The target is the molybdopterin synthase sulfur carrier subunit from Pseudomonadota.

Target sequence: MAKVVFTSGFARRYTGGVREFEVEAKNLRGVLKAMDALFPGLGAHLEEETTVAINGEYHETGYFQPVPPGAEVFFIPRIEGG

Starting antibody Fv, with heavy chain (HC) and light chain (LC) each numbered sequentially: VH: DVQLQESGPSLVKPSQTLSLTCSVTGDSITRGKWSWIRKFPGNRLEYMGYVHSGGYADYNPSLKSRISITRDTSKNQYYLDLNSVTTEDTATYYCANGAGLYWGQGTLVTVSA VL: DIVLTQSPATLSVTPGNSVSLSCRASQSVGTVLHWYQQKSHESPRLLIKYASTLMSGIPSRFSGSGSGTDFTLSINSVETEDFGMYFCQQRSWDSMTFGGGTKLEIK

Folding the sequences together gives this model.
């Protein structure tokens, strides 16, 4: 199980204000898939609008970035830029 | 400016492999998703699949047994291979970025004996 | 697989009148639904992303609405350059499909 965490603003917009979820996933692709199953369309918003920290370390790697058992996966809104 | 350009044969025989190249300028294919879409006679669009920044590809389930989308980052190109074509694969083939904002001009591929 | 059903298949309209095009999804796509226009001999052009966000450079007579399974593209006061095909597209993170299209033609 991994613990998925959102900021308050992102949660208010997309998950009805719930900031924390527990999902069964082995890598980042699995996390995105699990969240999209709970909230249709959320996977697309996560890919486009956020960056991710796994156990406090930022990753911009592809879908196969490992998510260790018990990891905290924190999605942080990306600041819009050119 | 981002530009995409399809290239490849305009005629392919049944049972052969259709192979197309998308050349991308103005952006790097190492970032984002890069997709193939086709338009059949009769104006129906079909999403075929994409290759992602890590080289990971994902495909329309209806095609997954015979499609491959690959890339060459040194050439900034990505490719479509569609195996075992039939006349039903006759279509205009487009490459596009994942957001659907930039499209190639399209290339008509006819599958005929 | 998510099926998008567009209706009507053909819509005949006199320029100056307003129209609405329907797209219905077989299961919820949230707001991840996009609208494209394709004129003869052109590539598709993205009009609206995420159900209602009008793309830069698209005339304000175009608007989109809906969420979940039922989506509408509206064109207020159709102009002659608006005739052509209109497609909806859903994009779940690991799936993407297009509707069958609506042909907008002069009455």
């Amino acid at each position: 199980m991994a613990k998925v965490v959102f900021t308050s603003g992102f949660a208010r917009r997309y998950t009805g204000g719930v900031r924390e979820f527990e999902v069964e996933a082995k890598n980042l692709r699995g996390v995105l898939k699990a969240m999209d199953a709970l909230f249709p369309g959320l996977g697309a918003h996560l890919e486009e609008e956020t960056t991710v920290a796994i156990n406090g370390e930022y990753h911009e790697t592809g879908y196969f970035q490992p998510v260790p058992p018990g990891a905290e996966v924190f999605f942080i809104p990306r600041i819009e830029g050119g | 400016d981002v530009q995409l350009q399809e290239s490849g044969p305009s005629l392919v025989k049944p049972s052969q492999t259709l192979s197309l190249t998308c050349s991308v300028t103005g952006d790097s294919i190492t970032r984002g998703k890069w997709s193939w879409i086709r338009k059949f006679p009769g104006n129906r669009l079909e999403y075929m699949g994409y290759v992602h920044s890590g080289g990971y590809a994902d495909y329309n389930p209806s095609l997954k047994s015979r499609i491959s989308i690959t890339r060459d980052t040194s050439k900034n190109q990505y490719y479509l291979d569609l195996n075992s074509v039939t006349t039903e694969d006759t279509a205009t083939y487009y490459c596009a970025n994942g957001a659907g904002l930039y499209w190639g001009q399209g290339t008509l591929v006819t599958v005929s004996a | 697989d998510i099926v998008l059903t567009q209706s009507p298949a053909t819509l005949s309209v006199t320029p100056g009148n307003s129209v609405s095009l329907s797209c219905r999804a077989s299961q919820s796509v949230g707001t991840v639904l996009h609208w494209y226009q394709q004129k003869s001999h052109e590539s598709p052009r993205l009009l609206i992303k995420y159900a209602s966000t009008l793309m830069s450079g698209i005339p304000s007579r175009f608007s989109g609405s809906g969420s979940g399974t039922d989506f509408t593209l509206s064109i207020n006061s159709v102009e002659t350059e608006d005739f052509g095909m209109y497609f909806c597209q859903q994009r779940s993170w690991d799936s993407m499909t297009f509707g069958g299209g609506t042909k907008l033609e002069i009455k």

All structures and binding outcomes here came from prediction, not measurement.

## Design 1

Changing Y to I at HC position 56, D to G at HC 58 and G to P at LC 30 was predicted to harm binding. In the parent, the starting Fv, HC Y56 lay against target R29, Y63 and F64, while HC D58 formed a salt bridge with R29. (Residues without a chain label are the target's.) The variant could not be placed reliably, so its contacts were unknown.

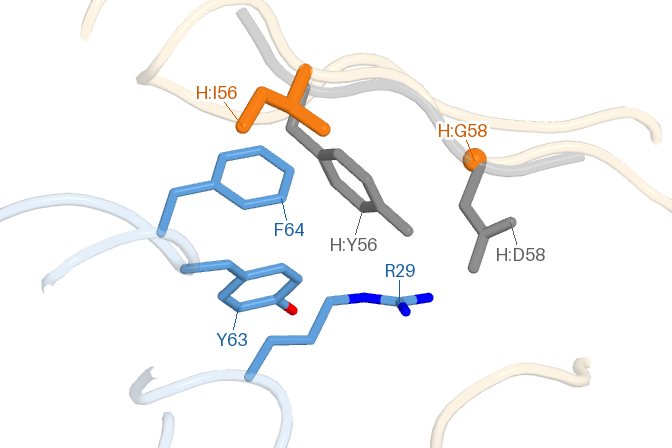
HC Y56I and D58G laid onto the parent's pose near R29, Y63 and F64, with old side chains gray, new ones orange and target residues blue. These views use one predicted model apiece and draw its polar contacts as dashes; some don't hold up in repeat predictions, and the text doesn't count them.

## Design 2

With A to R at HC position 99, V to S at LC 32 and Y to W at LC 50, the model bound more tightly, and this became the parent. LC Y50 had covered H45 and E48; the larger indole also reached A44 and E49, and the hydrogen bond moved from E48 to E49. That broader coverage plausibly helped, since LC S32 loosened contact with G41 and A44, and HC R99 sat near the like-charged R78.

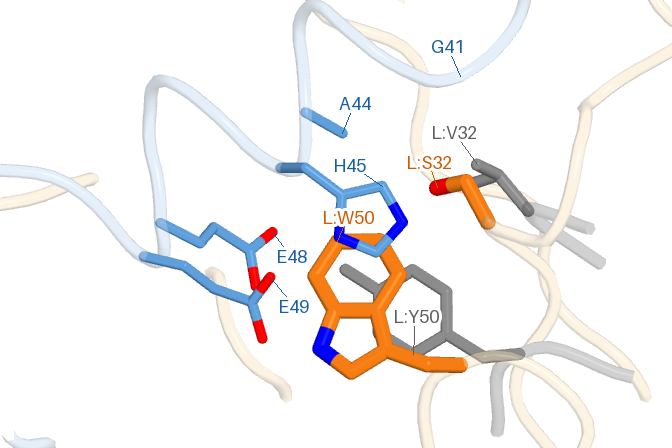
LC Y50W and V32S beside G41, A44, H45, E48 and E49.

## Design 3

After Y to E at HC position 56, A to T at HC 57 and S to H at LC 92, predicted affinity fell. HC E56 gave up R29 and Y63 but held F64, and HC T57 made no lasting contact. LC H92 gained a hydrogen bond to D36, while LC W50 lost E49, possibly the costlier event.

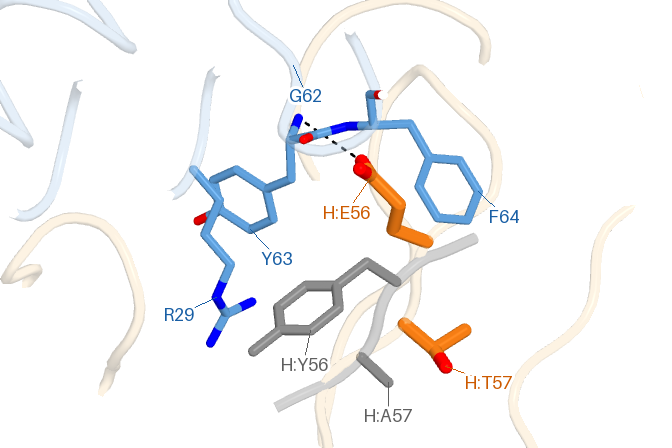
HC Y56E and A57T near R29, Y63 and F64.

## Design 4

The model suggested that R to L at LC position 91, S to F at LC 92 and D to E at LC 94 hindered recognition. Leucine could not keep the LC R91 salt bridge to E48. LC F92 settled against D36, and new salt bridges joined LC E94 to R29 and HC R99 to E48, but these apparently did not compensate.

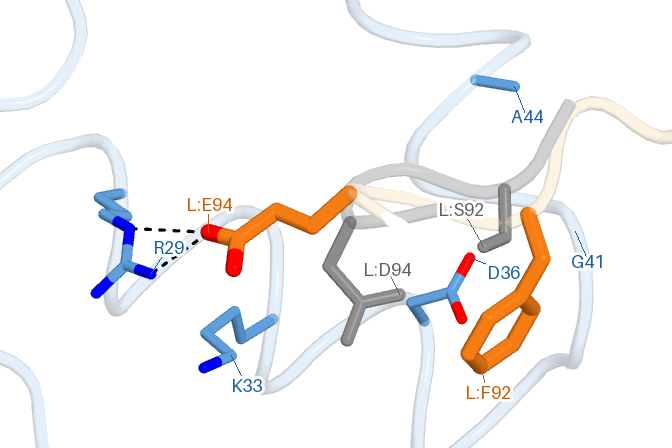
LC D94E and S92F near R29, K33 and D36.

## Design 5

The variant with G to D at HC position 55, Y to P at HC 102 and V to S at LC 29 came out behind the parent in predicted affinity. Neither HC position contacted the target, and LC 29 still only grazed P40 and G41. The effect may have been indirect, as LC S28 left P40 and LC T31 lost its hydrogen bond to H45.

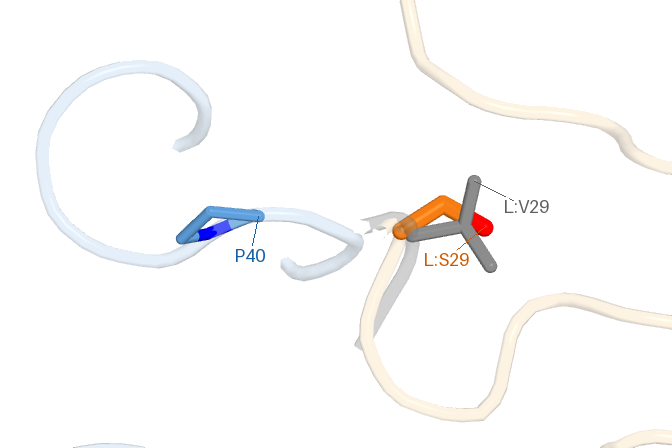
LC V29S beside P40.

## Design 6

Combining Y to D at HC position 50, D to N at HC 58 and T to G at LC 31 brought a predicted loss in binding. The short aspartate lacked the packing and hydrogen bond HC Y50 had made with Y63, which HC N58 only brushed. Glycine removed the LC T31 hydrogen bond to H45, and LC W50 again slipped off E49.

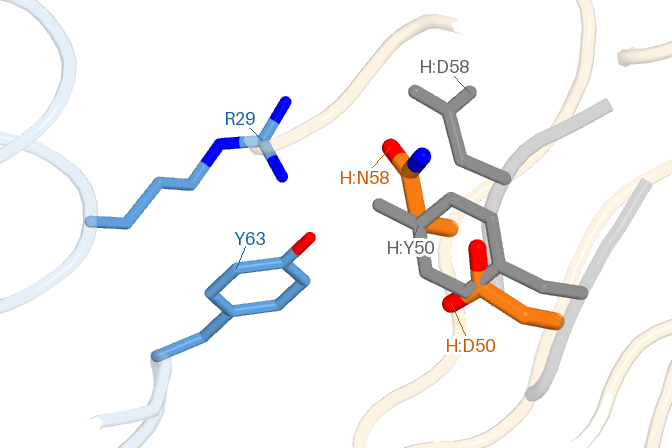
HC Y50D and D58N near R29 and Y63.

## Design 7

Changing S to F at HC position 53, Y to R at HC 56 and G to F at LC 30 was computed to be detrimental. HC F53 traded a hydrogen bond with the T61 backbone for packing along E60 to G62, and LC F30 met P40. HC R56 kept only F64, and HC K33 and HC H52 lost hydrogen bonds to Y63 and E47, respectively. The added bulk may have displaced neighbours.

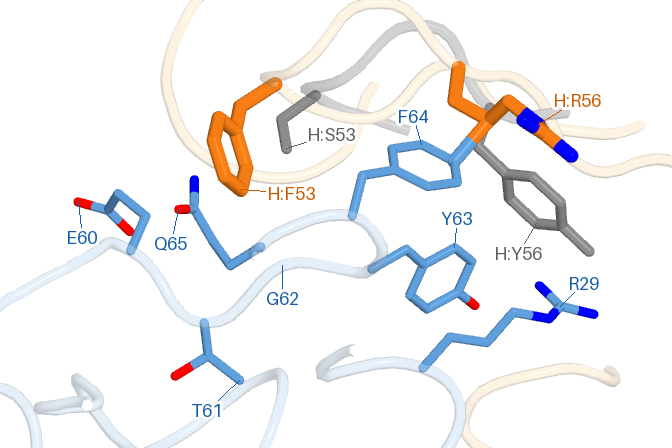
HC S53F and Y56R near R29, E60, T61, G62, Y63 and F64.

## Design 8

With S to P at HC position 53, Y to E at HC 56 and S to G at LC 95, predicted binding tightened, giving a new parent. The contacts did not explain this: HC P53 lost the T61 hydrogen bond, HC E56 retained only F64, and LC G95 touched nothing steadily. Proline and glycine may have altered loop conformations. HC E56 had also appeared in design 3, so it was no guarantee of a gain.

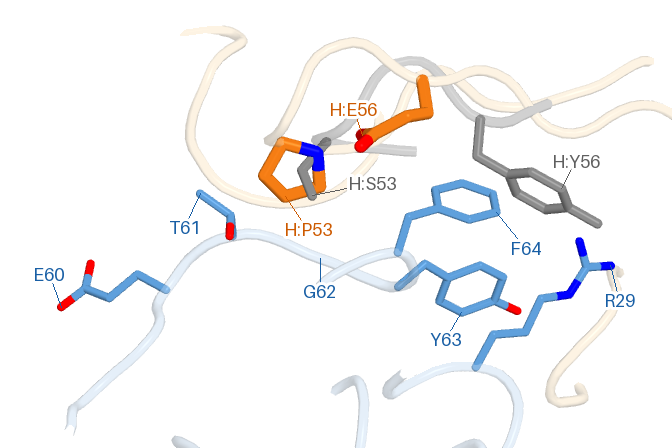
HC Y56E and S53P near R29, T61, Y63 and F64.

## Design 9

After A to T at HC position 57, L to E at HC 101 and S to H at LC 92, computed affinity dropped. HC T57 grazed F64, HC E101 stayed off the target, and LC 92 swapped faint contacts with E47 and Y63 for a hydrogen bond to D36. Nothing there accounted for the loss.

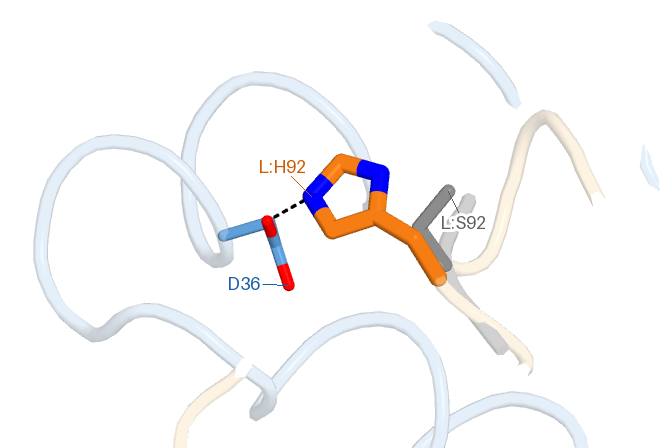
LC S92H beside D36.

## Design 10

In the model, R to E at HC position 99, W to Y at LC 50 and W to I at LC 93 severely hindered recognition. HC R99 had rested on E48 and paired with E80; glutamate instead put negative charge beside E48, a likely penalty. LC Y50 gave up A44 and E49. LC I93 lost R29 but kept K33 and D36 and added L32, G43 and packing on Y63.

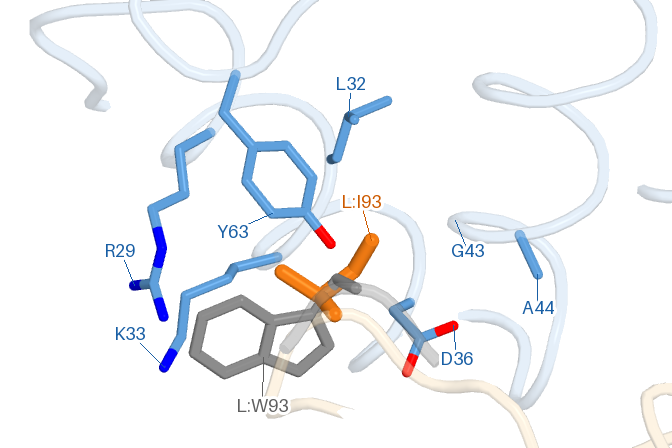
LC W93I among R29, L32, K33, D36, G43 and Y63.

## Design 11

The variant with G to S at HC position 54, D to N at HC 58 and T to S at LC 31 trailed the parent in predicted affinity. HC S54 merely brushed G62. Neutralizing HC D58 removed its salt bridge to R29 in this parent, and LC S31, despite its hydroxyl, did not hold H45. LC W50 also lost its hydrogen bond to E49.

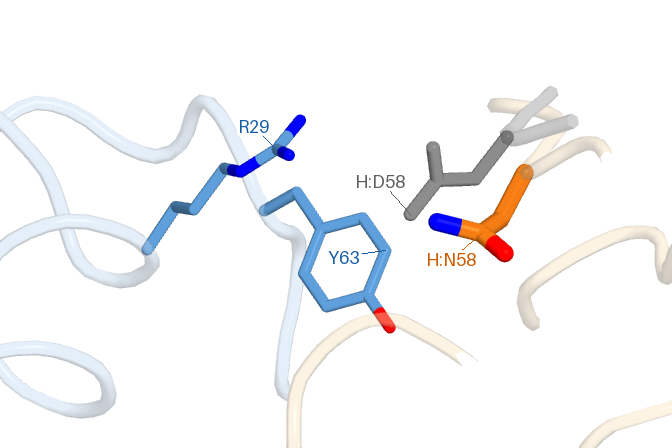
HC D58N near R29 and Y63.

## Design 12

Combining I to V at HC position 29, S to H at LC 92 and M to S at LC 96 gave a predicted gain, and this became the parent. HC 29 and LC 96 had no steady contact before or after, and LC H92 only grazed D36. That histidine had also featured in designs 3 and 9, so the benefit may have come from subtle changes within the antibody; the contacts offered no explanation.

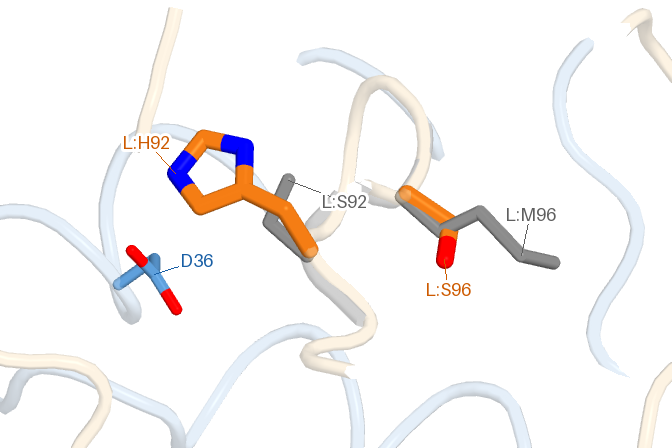
LC S92H and M96S, with D36.

## Design 13

Changing H to F at HC position 52, R to K at HC 99 and W to Y at LC 50 was predicted to be very harmful. HC F52 spread from Y63 onto G62 and F64. However, HC K99 lost arginine's packing and backbone hydrogen bond at E48 while remaining near R78, and LC Y50 packed against H45 alone, hydrogen bonding to E48. Positive charge at HC 99 seemed insufficient by itself.

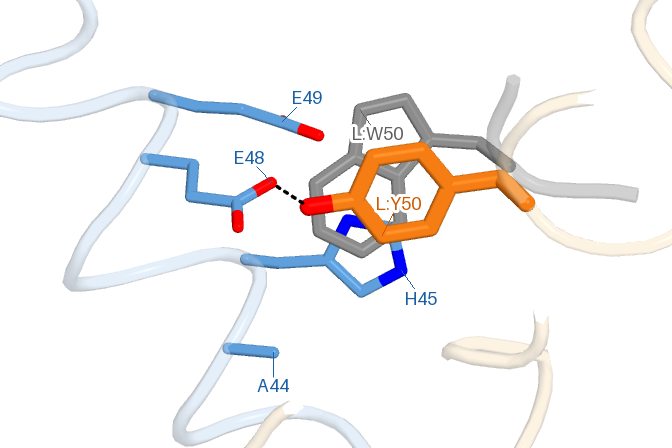
LC W50Y beside A44, H45, E48 and E49.

## Design 14

With H to R at HC position 52, W to Y at LC 50 and H to S at LC 92, the model bound less tightly. HC R52 added a salt bridge to E47 and a hydrogen bond to Y63, perhaps softening the loss. LC Y50 gave up A44, LC S92 left D36 to graze A44, and HC R99 lost its hydrogen bond to the E48 backbone.

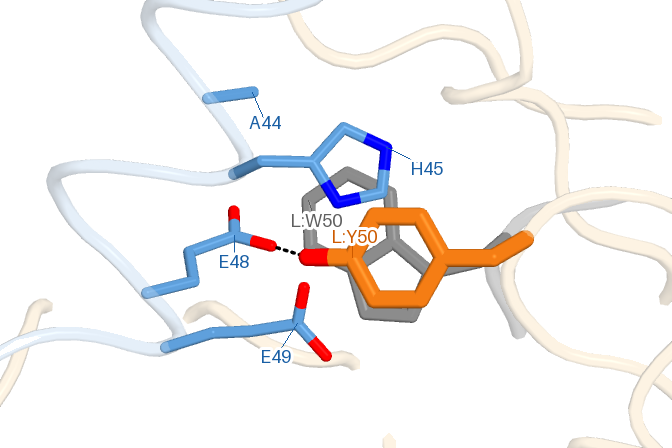
LC W50Y with A44, H45, E48 and E49.

## Design 15

After K to R at HC position 33, H to F at HC 52 and W to Y at LC 50, predicted affinity fell sharply. These positions had held E47, Y63 and the helical patch from A44 to E49, respectively. No trustworthy complex emerged, so whether arginine could maintain the HC K33 salt bridge remained open.

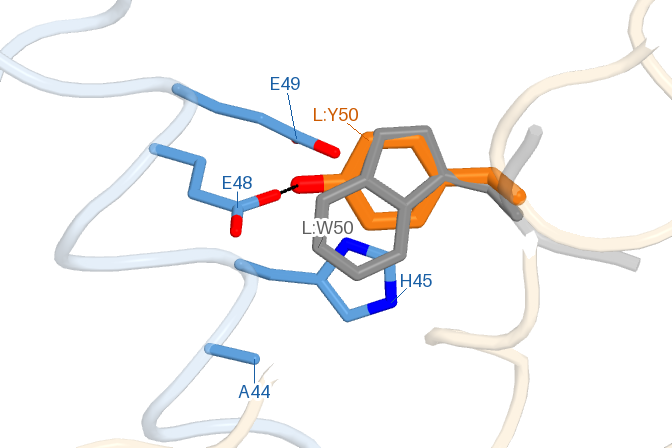
LC W50Y near A44, H45, E48 and E49.

## Design 16

The model suggested that Y to R at HC position 50, H to W at HC 52 and S to Y at LC 28 strongly impaired recognition. HC R50 gained a salt bridge to E47, HC W52 extended from Y63 to E47 and F64, and LC Y28 stayed on P40. But HC R99 stopped packing on E48 and LC W50 lost its E49 hydrogen bond, suggesting that the larger side chains disturbed the fit.

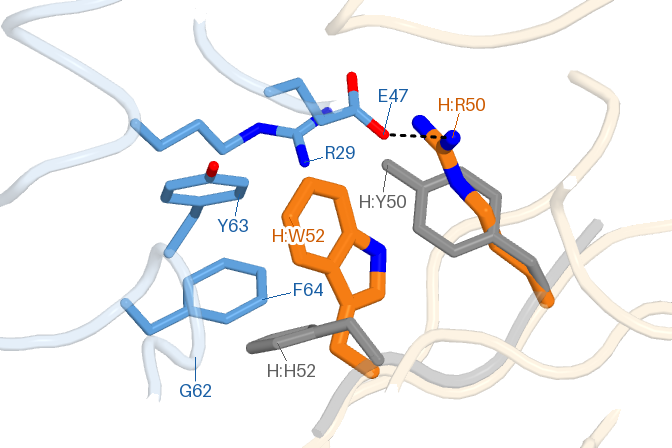
HC H52W and Y50R near E47, Y63 and F64.

## Design 17

The variant with W to N at LC position 50, H to F at LC 92 and D to V at LC 94 came out far behind in predicted affinity. LC N50 kept the E49 hydrogen bond but packed only on H45, suggesting that the indole's surface mattered beyond that bond. LC F92 and LC V94 made only glancing contacts, and HC R99 lost its hydrogen bond to E48.

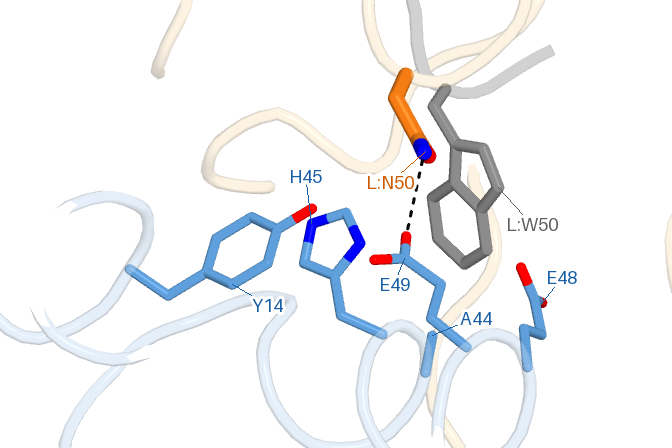
LC W50N beside A44, H45, E48 and E49.

## Design 18

Combining Y to I at HC position 50, R to N at HC 99 and S to I at LC 28 produced a large predicted loss. HC 50 remained out of contact and LC I28 stayed on P40. The shorter, neutral HC N99 scarcely reached E48, the likeliest cause, although LC W93 also lost L32.

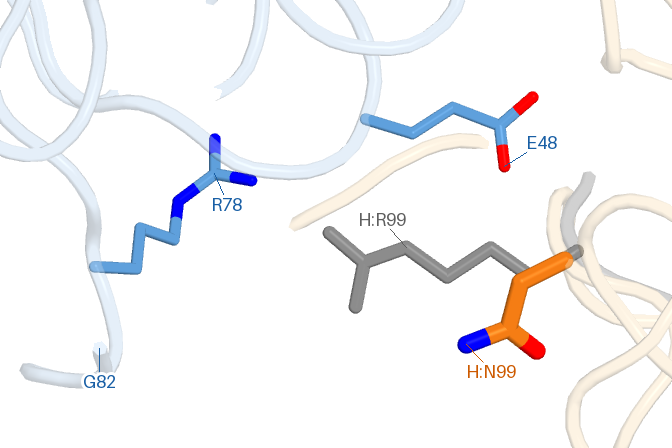
HC R99N near E48 and R78.

## The final design

Design 12, carrying the changes from designs 2, 8 and 12, was the best overall, with a confidently modelled interface and far better predicted binding than the start.

Final sequence: VH: DVQLQESGPSLVKPSQTLSLTCSVTGDSVTRGKWSWIRKFPGNRLEYMGYVHPGGEADYNPSLKSRISITRDTSKNQYYLDLNSVTTEDTATYYCANGRGLYWGQGTLVTVSA VL: DIVLTQSPATLSVTPGNSVSLSCRASQSVGTSLHWYQQKSHESPRLLIKWASTLMSGIPSRFSGSGSGTDFTLSINSVETEDFGMYFCQQRHWDGSTFGGGTKLEIK

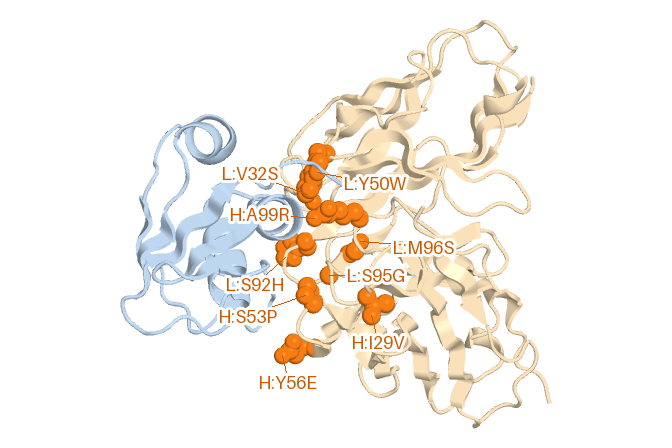
The final complex, with the target pale blue, the binder pale orange and side chains differing from the start as orange spheres.

## What the target wants

The predictions favored a broad aromatic face and positive side chains against the target's acidic helical stretch. LC W50 covered A44, H45, E48 and E49; HC K33 paired with E47; LC R91 and HC R99 engaged E48; and LC T31 hydrogen bonded to H45. Around this core, LC W93 lay on R29, L32, K33 and D36, LC S28 met P40, and HC H52, HC E56 and HC D58 rested on Y63 and F64.

The models argued against smaller residues at LC 50, replacing arginine at HC 99 or LC 91, trimming LC T31, neutralizing HC D58, and adding bulk at HC 52 or HC 53. Because changes always came in groups, each preference was an inference. New salt bridges or extra packing did not rescue predicted binding when the existing hold on H45 through E49 weakened.